Scientist: The target is L-2-amino-thiazoline-4-carboxylic acid hydrolase: MGKYPELESLSKEELIEIIVDEAKNWLAHDGLWFQAVERHFGLETAIKLDEEAWKDFTVIEANRIKKRLNLPENGGLDALEKALNFRMYRRINDQIIERVDENILVLKMINCRVQAARERKKMDFFPCKSVGIIEYSYFAKAIDSRIETEVIKCPPDDIKNSGFYCAWKFVLNK

The starting minibinder is: PKLTSVEEIDAYMAEHPDVKARLEELYALGEDYEDKGDDARLNATVDEIKAIAAENDVNLFYLNRYMQGV

Here is the predicted structure of the unmutated complex.
């Protein structure tokens, strides 16, 4: 029996459910921490601190994914596409990844747990753009330093008829 | 997904009133569980909504907007 006998006794399906639950637990803690900062110091401070945390966290996550999947350094959009499917947010949100051509990859969030919850509560969408550009830019750079990230659309942009909650473009500059 | 607008979803739901009724119930339950802080039941409710959306080939972004009148 290996290091985790309680996991080794579970089916593949049960393990996948546990992985999804752990991502949901991470999001719950992340959200509660953000809300505590917001309550005590205001939204602007909470966003600033979240930008700082994401700058470091997204690189840690990308490097762990590269190691787990044995991805090559600077592996291009193929490596990025694989890595995007292994982010914790892939367990939480519903995403579509589109390879536009050899140099362009597009990520669309057709459901976002955070934004959908705000929509149910009839709240304005959370202004994710400033954190999101850091989150995705640093993730992509950690996969391949030649990749530049552009926002296609993300709140506070108007997403009314976009078909997604946010969308990001990754450009490989060879 | 095939259904990628509020208009397409509305037309689909007119032809599938049982699907519409179930989604209406689930969205109402989700709102209640969220208000009460019942995260376990909220998560299960959201998972069922997503399963129904996948089964009916519905874009979740537009489904959320359709069901919530936005």
């Amino acid at each position: 029996m290996g290091k985790y006998p309680e996991l080794e006794s579970l089916s593949k399906e049960e393990l996948i459910e546990i992985i999804v639950d752990e991502a949901k637990n991470w999001l719950a803690h992340d959200g509660l921490w953000f809300q505590a900062v917001e309550r005590h110091f205001g939204l602007e401070t909470a966003i600033k601190l979240d930008e700082e945390a994401w700058k470091d966290f997204t690189v840690i996550e990308a490097n762990r994914i590269k190691k787990r999947l044995n991805l090559p350094e600077n592996g291009g959009l193929d490596a990025l596409e694989k890595a995007l499917n292994f982010r914790m947010y892939r367990r939480i949100n519903d995403q579509i990844i589109e390879r536009v051509d050899e140099n362009i990859l597009v990520l669309k969030m057709i459901n976002c747990r955070v934004q959908a919850a705000r929509e149910r509560k009839k709240m304005d969408f959370f202004p994710c753009k400033s954190v999101g550009i850091i989150e995705y830019s640093y993730f992509a750079k950690a996969i391949d330093s030649r990749i530049e990230t552009e926002v296609i659309k993300c709140p506070p942009d108007d997403i009314k008829n976009s078909g997604f909650y946010c969308a990001w473009k990754f450009v490989l500059n060879k | 997904p095939k259904l990628t607008s509020v208009e397409e979803i509305d037309a689909y739901m007119a032809e599938h009133p049982d699907v519409k009724a179930r989604l209406e119930e689930l969205y109402a339950l989700g709102e209640d569980y969220e208000d009460k802080g019942d995260d376990a039941r909220l998560n299960a409710t959201v998972d069922e909504i997503k399963a129904i959306a996948a089964e009916n080939d519905v874009n979740l972004f537009y489904l959320n907007r359709y069901m919530q009148g936005v």

All structures and effects on binding here are computed estimates, presumably reasonable but not measured.

What does the first round, E31Y in the binder's second helix, do?

Colleague: Glu31 has no contacts to assign, because the starting design has no reliable placement on the target. Trading its charge for an aromatic ring is predicted to be neutral. The placement stays uncertain, and the starting design remains the template, our best so far.

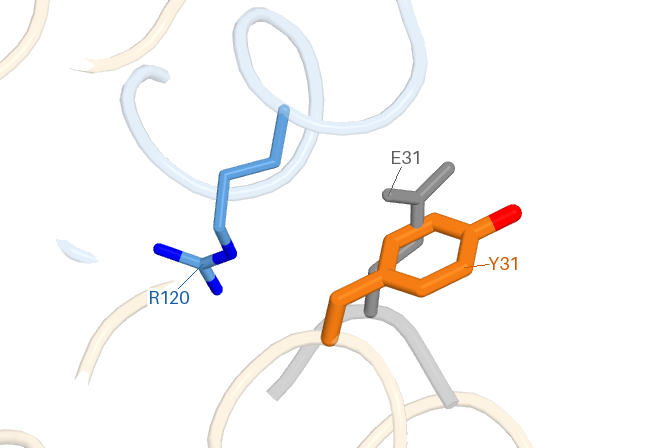
E31Y near target Arg120, with the old side chain gray, the new one orange and target residues blue. Throughout, dashed lines are the polar contacts of just the one model drawn; some don't hold up in repeat predictions, and the text doesn't count them.

Scientist: What about N59D, F61R and Q68Y together?

Colleague: Loop residue Asn59 and fourth-helix Phe61 and Gln68 have no known partners yet. Computed binding goes down, so the template stays. With the pose still unsettled, contacts can't explain why.

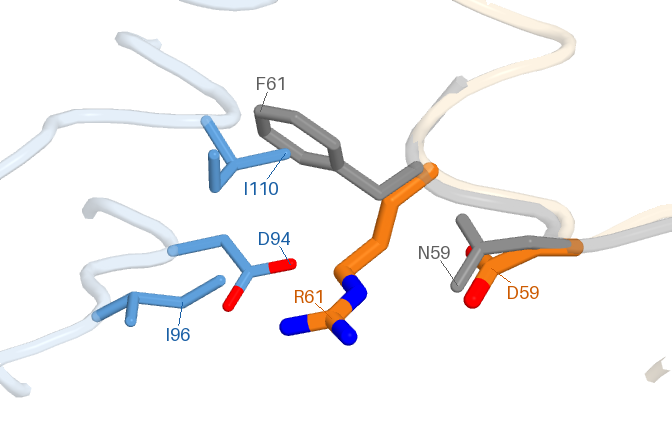
F61R and N59D with target Asp94, Ile96 and Ile110, the old binder overlaid on the new pose.

Scientist: And I49Y, in the third helix?

Colleague: Ile49 likewise has no assignable partner. The swap is expected to help and enters the template, which now has a defined pose. Tyr49 makes no lasting target contact, so the benefit may be indirect, perhaps through the binder's own helix packing.

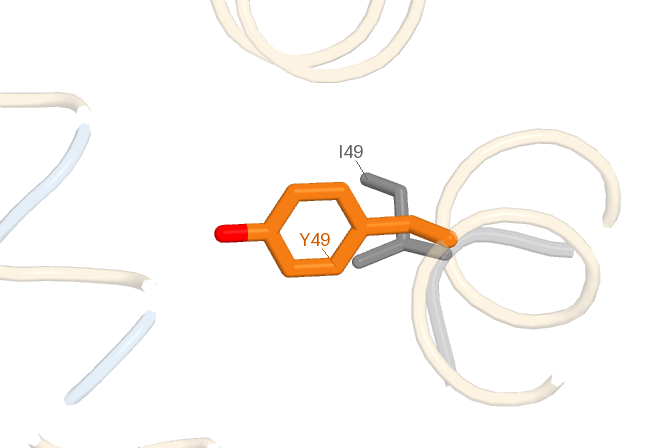
I49Y, with no target residue close enough to draw.

Scientist: How do Y27N, E31Q and N43I fare?

Colleague: The binder's Tyr27 and Glu31 lie against target Arg120, Glu31 forms a salt bridge with target Lys122, and binder Asn43 hydrogen-bonds to target Arg113. The combination is predicted to be deleterious and is dropped. Asn27 has no regular partner, Gln31 only grazes Arg120, and Ile43 merely brushes target Lys24. Giving up a ring, a charge and a hydrogen bond probably loosens the hold on this basic surface, though no single swap can be blamed.

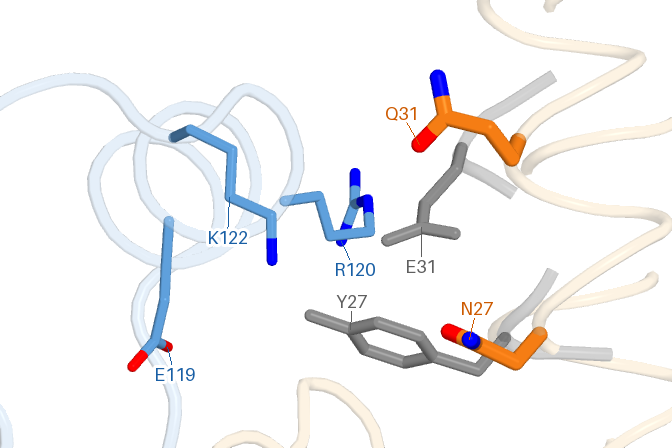
E31Q and Y27N with target Glu119, Arg120 and Lys122.

Scientist: What happens with P1F, N43D and N59Y?

Colleague: Binder Pro1 skims target Ile96 and Ile110, Asn43 bonds to target Arg113, and Asn59 to the backbone of target Gly163. Computed binding hardly moves, and the template stands. Phe1 finds no stable contact. Asp43 pairs with target Lys24 and Arg113, while Tyr59 keeps the backbone bond and leans on Ile110 and Gly163. Added contacts don't guarantee a better prediction.

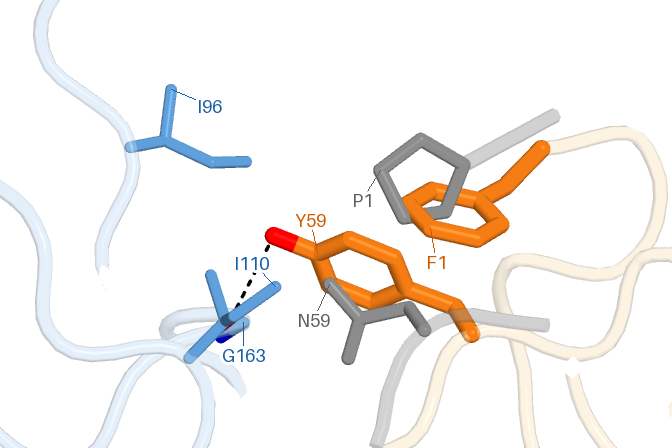
N59Y and P1F with target Ile96, Ile110 and Gly163.

Scientist: What about E34F alone?

Colleague: Glu34, in the binder's second helix, rests on target Ala117 and Lys121 and makes a salt bridge with Arg120. This swap is expected to hurt badly and is set aside. The binder no longer settles in a definite position, probably because a bulky, uncharged ring can't replace a carboxylate among positive side chains.

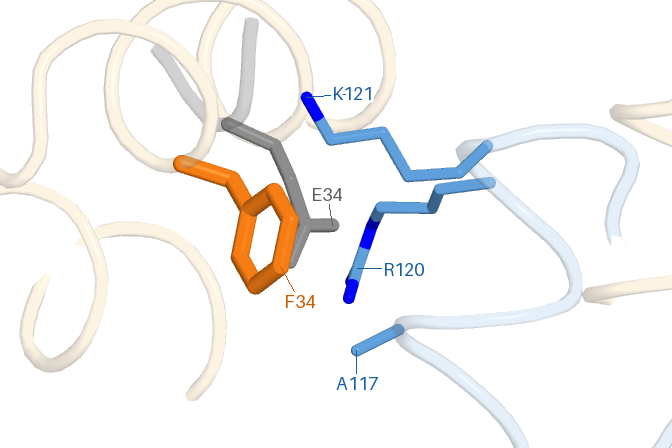
E34F with target Ala117, Arg120 and Lys121.

Scientist: And Y62Q?

Colleague: Tyr62, in the binder's fourth helix, hydrogen-bonds to the backbone of target Asn161 and Gly163 and lies over that glycine. Computed binding goes down sharply, so tyrosine stays. The pose becomes unreliable. Glutamine can hydrogen-bond too, but presumably lacks the flat, rigid shape that suits this exposed loop backbone.

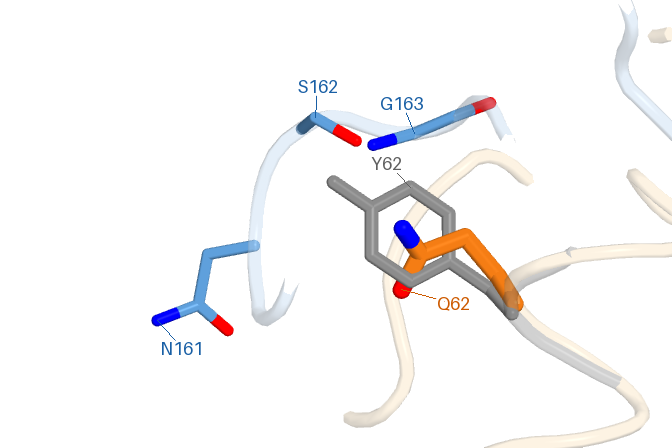
Y62Q overlaid on the earlier pose, with target Asn161, Ser162 and Gly163.

Scientist: What does F61H do next door?

Colleague: Binder Phe61 nestles against target Ile159, Lys160, Gly163, Phe164 and Tyr165, and its backbone bonds to that of target Ile110. Histidine is predicted to be strongly deleterious and isn't kept. No dependable pose remains. A smaller, more polar ring likely fills this partly hydrophobic site poorly.

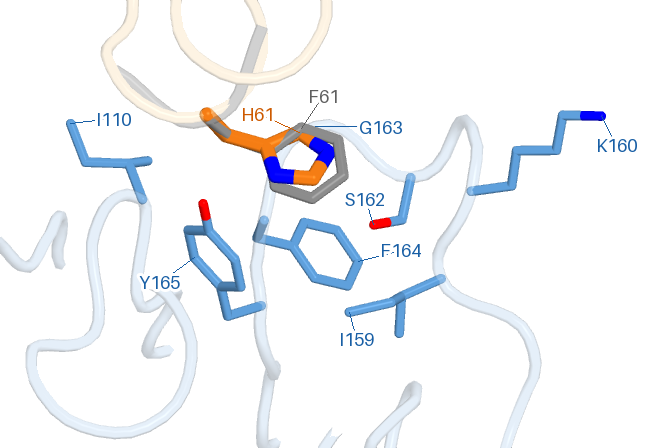
F61H overlaid on the earlier pose, with target Ile110, Ile159, Phe164 and Tyr165.

Scientist: How about N43Y?

Colleague: Asn43, in the binder's third helix, offers its hydrogen bond to target Arg113. Computed binding goes up, and Tyr43 joins the template. It keeps that bond while lying against both Arg113 and target Lys24, and binder Glu34 and Asp39 gain salt bridges to Arg113. The ring plausibly covers those long side chains and holds the arginine where the acids can reach it.

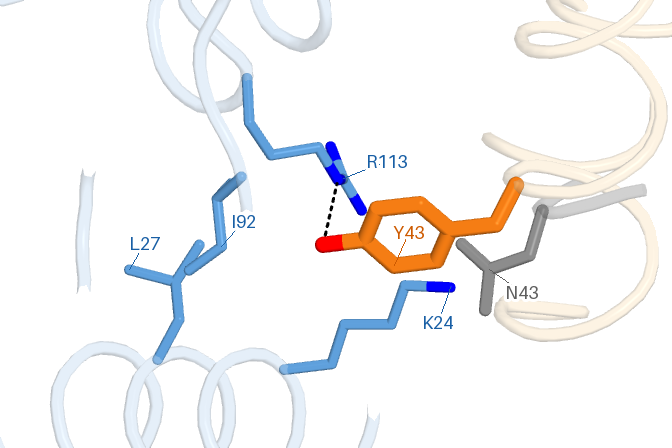
N43Y with target Lys24, Leu27, Ile92 and Arg113.

Scientist: What comes of L3K, N59H and R65E?

Colleague: On the binder, Leu3 has no consistent target contact, Asn59 just brushes target Ile110 and Gly163, and Arg65 forms a salt bridge with target Glu119. The set is expected to help greatly and becomes the template. Lys3 stays out of the interface, His59 sits against Ile110 and Gly163, and Glu65 hydrogen-bonds to the backbone of target Asn161. Binder Glu31 and Asp35 also engage target Lys121, though some packing on target Asp94 is lost. A closer fit to the loop and an acid near a basic surface may both matter, but the credit can't be divided.

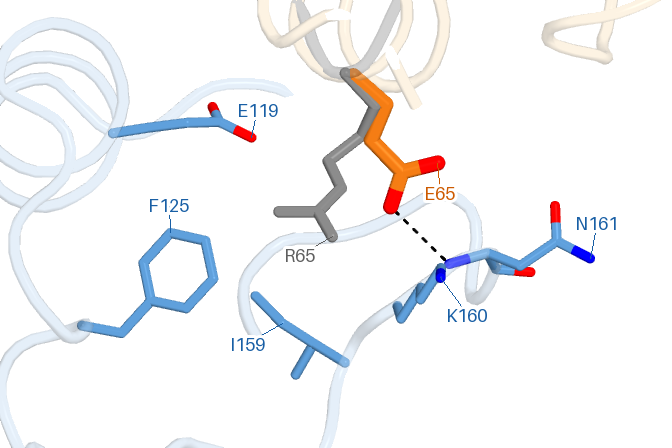
R65E with target Glu119, Lys160 and Asn161.

Scientist: And E34W, K50N and H59R together?

Colleague: Binder Glu34 pairs with target Arg113 and Arg120 and touches Ala117, Lys50 pairs with target Asp94, and His59 contacts target Ile110 and Gly163. Computed binding falls steeply, so none is carried forward. The placement turns uncertain. Losing the charge pairs is a likely cause, consistent with E34F, although Arg59 could contribute.

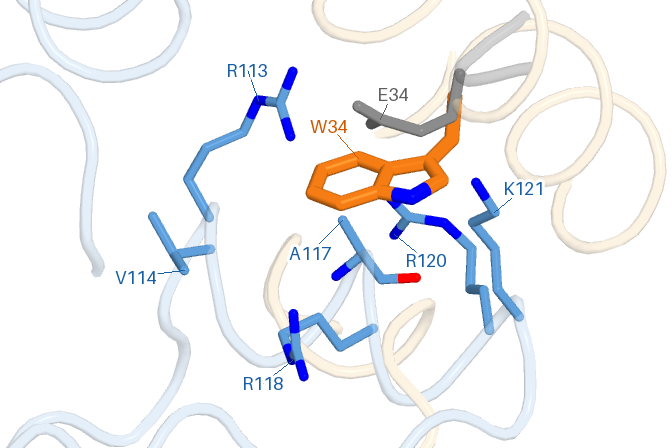
E34W overlaid on the earlier pose, with target Arg113, Ala117, Arg120 and Lys121.

Scientist: What about D35F, F61L and E65N?

Colleague: Binder Asp35 forms a salt bridge with target Lys121, Phe61 fits against the target loop around Gly163 and against Tyr165, and Glu65 bonds to target Asn161's backbone. These swaps are predicted to be highly deleterious, leaving the template as it is. There is no trustworthy pose. Removing the acids and the aromatic ring may weaken separate anchors at once, with each one's share unknown.

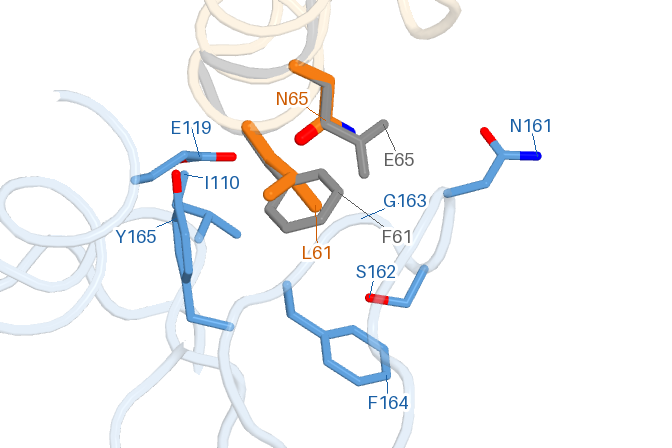
F61L and E65N overlaid on the earlier pose, with target Asn161, Gly163, Phe164 and Tyr165.

Scientist: How do E31G, K50S and E65M turn out?

Colleague: Binder Glu31 lies against target Arg120 and Lys121, Lys50 pairs with target Asp94, and Glu65 holds target Asn161's backbone. Together they are expected to hurt considerably and are discarded. Gly31 scarcely reaches Arg120, Ser50 loses Asp94, and Met65 rests on target Lys160 and Asn161 without the hydrogen bond. Binder Asp35's salt bridge disappears too. The new packing apparently can't repay the lost polar contacts, and glycine may also destabilize its helix.

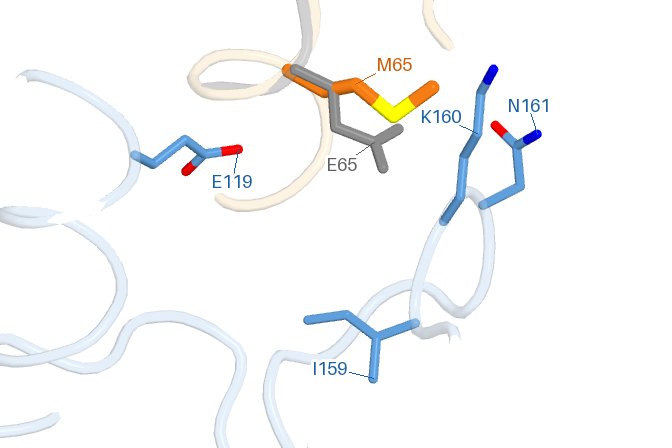
E65M with target Glu119, Ile159, Lys160 and Asn161.

Scientist: What does F61W do?

Colleague: Binder Phe61 contacts target Ile159, Asn161, Gly163, Phe164 and Tyr165. With tryptophan, computed binding goes down a long way, so phenylalanine stays. Trp61 keeps most of those partners and bonds to the backbones of target Ile110 and Phe164, but leaves Ile159. Meanwhile, binder Tyr43 loses its bond to target Arg113, and His59 and Tyr62 lose some loop packing. The larger ring seems to shift the binder, suggesting a site particular about size and shape.

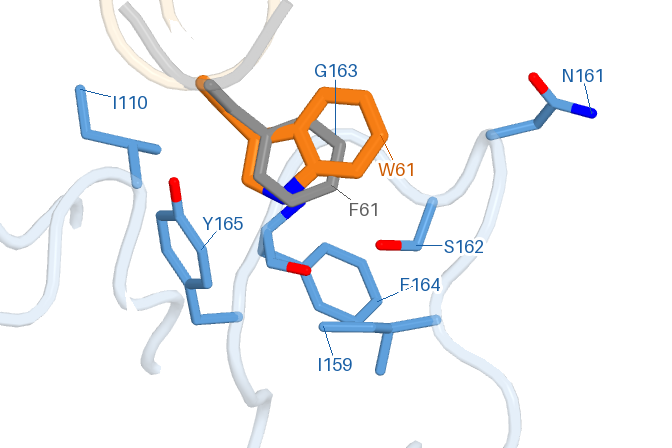
F61W with target Ile110, Ile159, Phe164 and Tyr165.

Scientist: And K50R?

Colleague: Lys50, in the binder's third helix, makes the salt bridge to target Asp94. Arginine is predicted to be severely deleterious and isn't adopted. Arg50 keeps the salt bridge, so the contacts don't explain the drop.

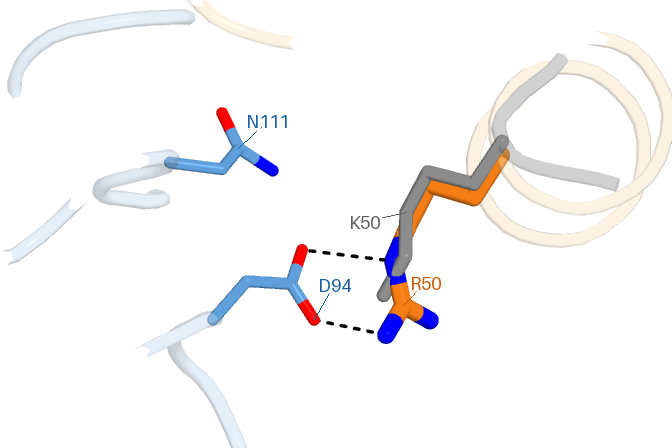
K50R with target Asp94 and Asn111.

Scientist: Which design is best overall?

Colleague: The template carrying L3K, N43Y, I49Y, N59H and R65E, with a confidently modelled interface and far better predicted binding than the start: PKKTSVEEIDAYMAEHPDVKARLEELYALGEDYEDKGDDARLYATVDEYKAIAAENDVHLFYLNEYMQGV

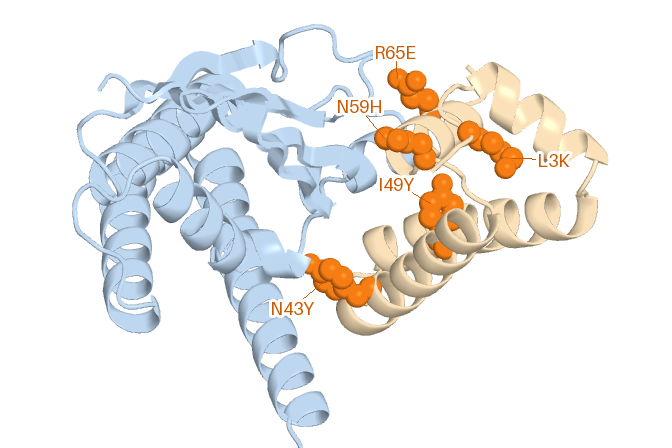
The final complex, with the target pale blue, the binder pale orange and side chains that differ from the start as orange spheres.

Scientist: So what does this target want from a binder?

Colleague: The predictions favor acids facing the target's basic helix, formed around Arg113, Arg120 and Lys121. Binder Glu34 has the clearest support, accompanied by Glu31, Asp35 and Asp39. Binder Tyr43 adds a ring that can also hydrogen-bond, and Tyr27 covers Arg120.

At the target's Ile159 to Tyr165 stretch, they favor phenylalanine at binder position 61 for shape and tyrosine at 62 for backbone hydrogen bonds. His59 and Glu65 fit there too, though their support comes from combined swaps. They also favor binder Lys50 opposite target Asp94, and Tyr49 despite its lack of direct contact.

They argue against replacing Glu34 with an aromatic residue, resizing Phe61, removing Tyr62's ring, stripping several charge pairs at once, or assuming arginine can stand in for lysine.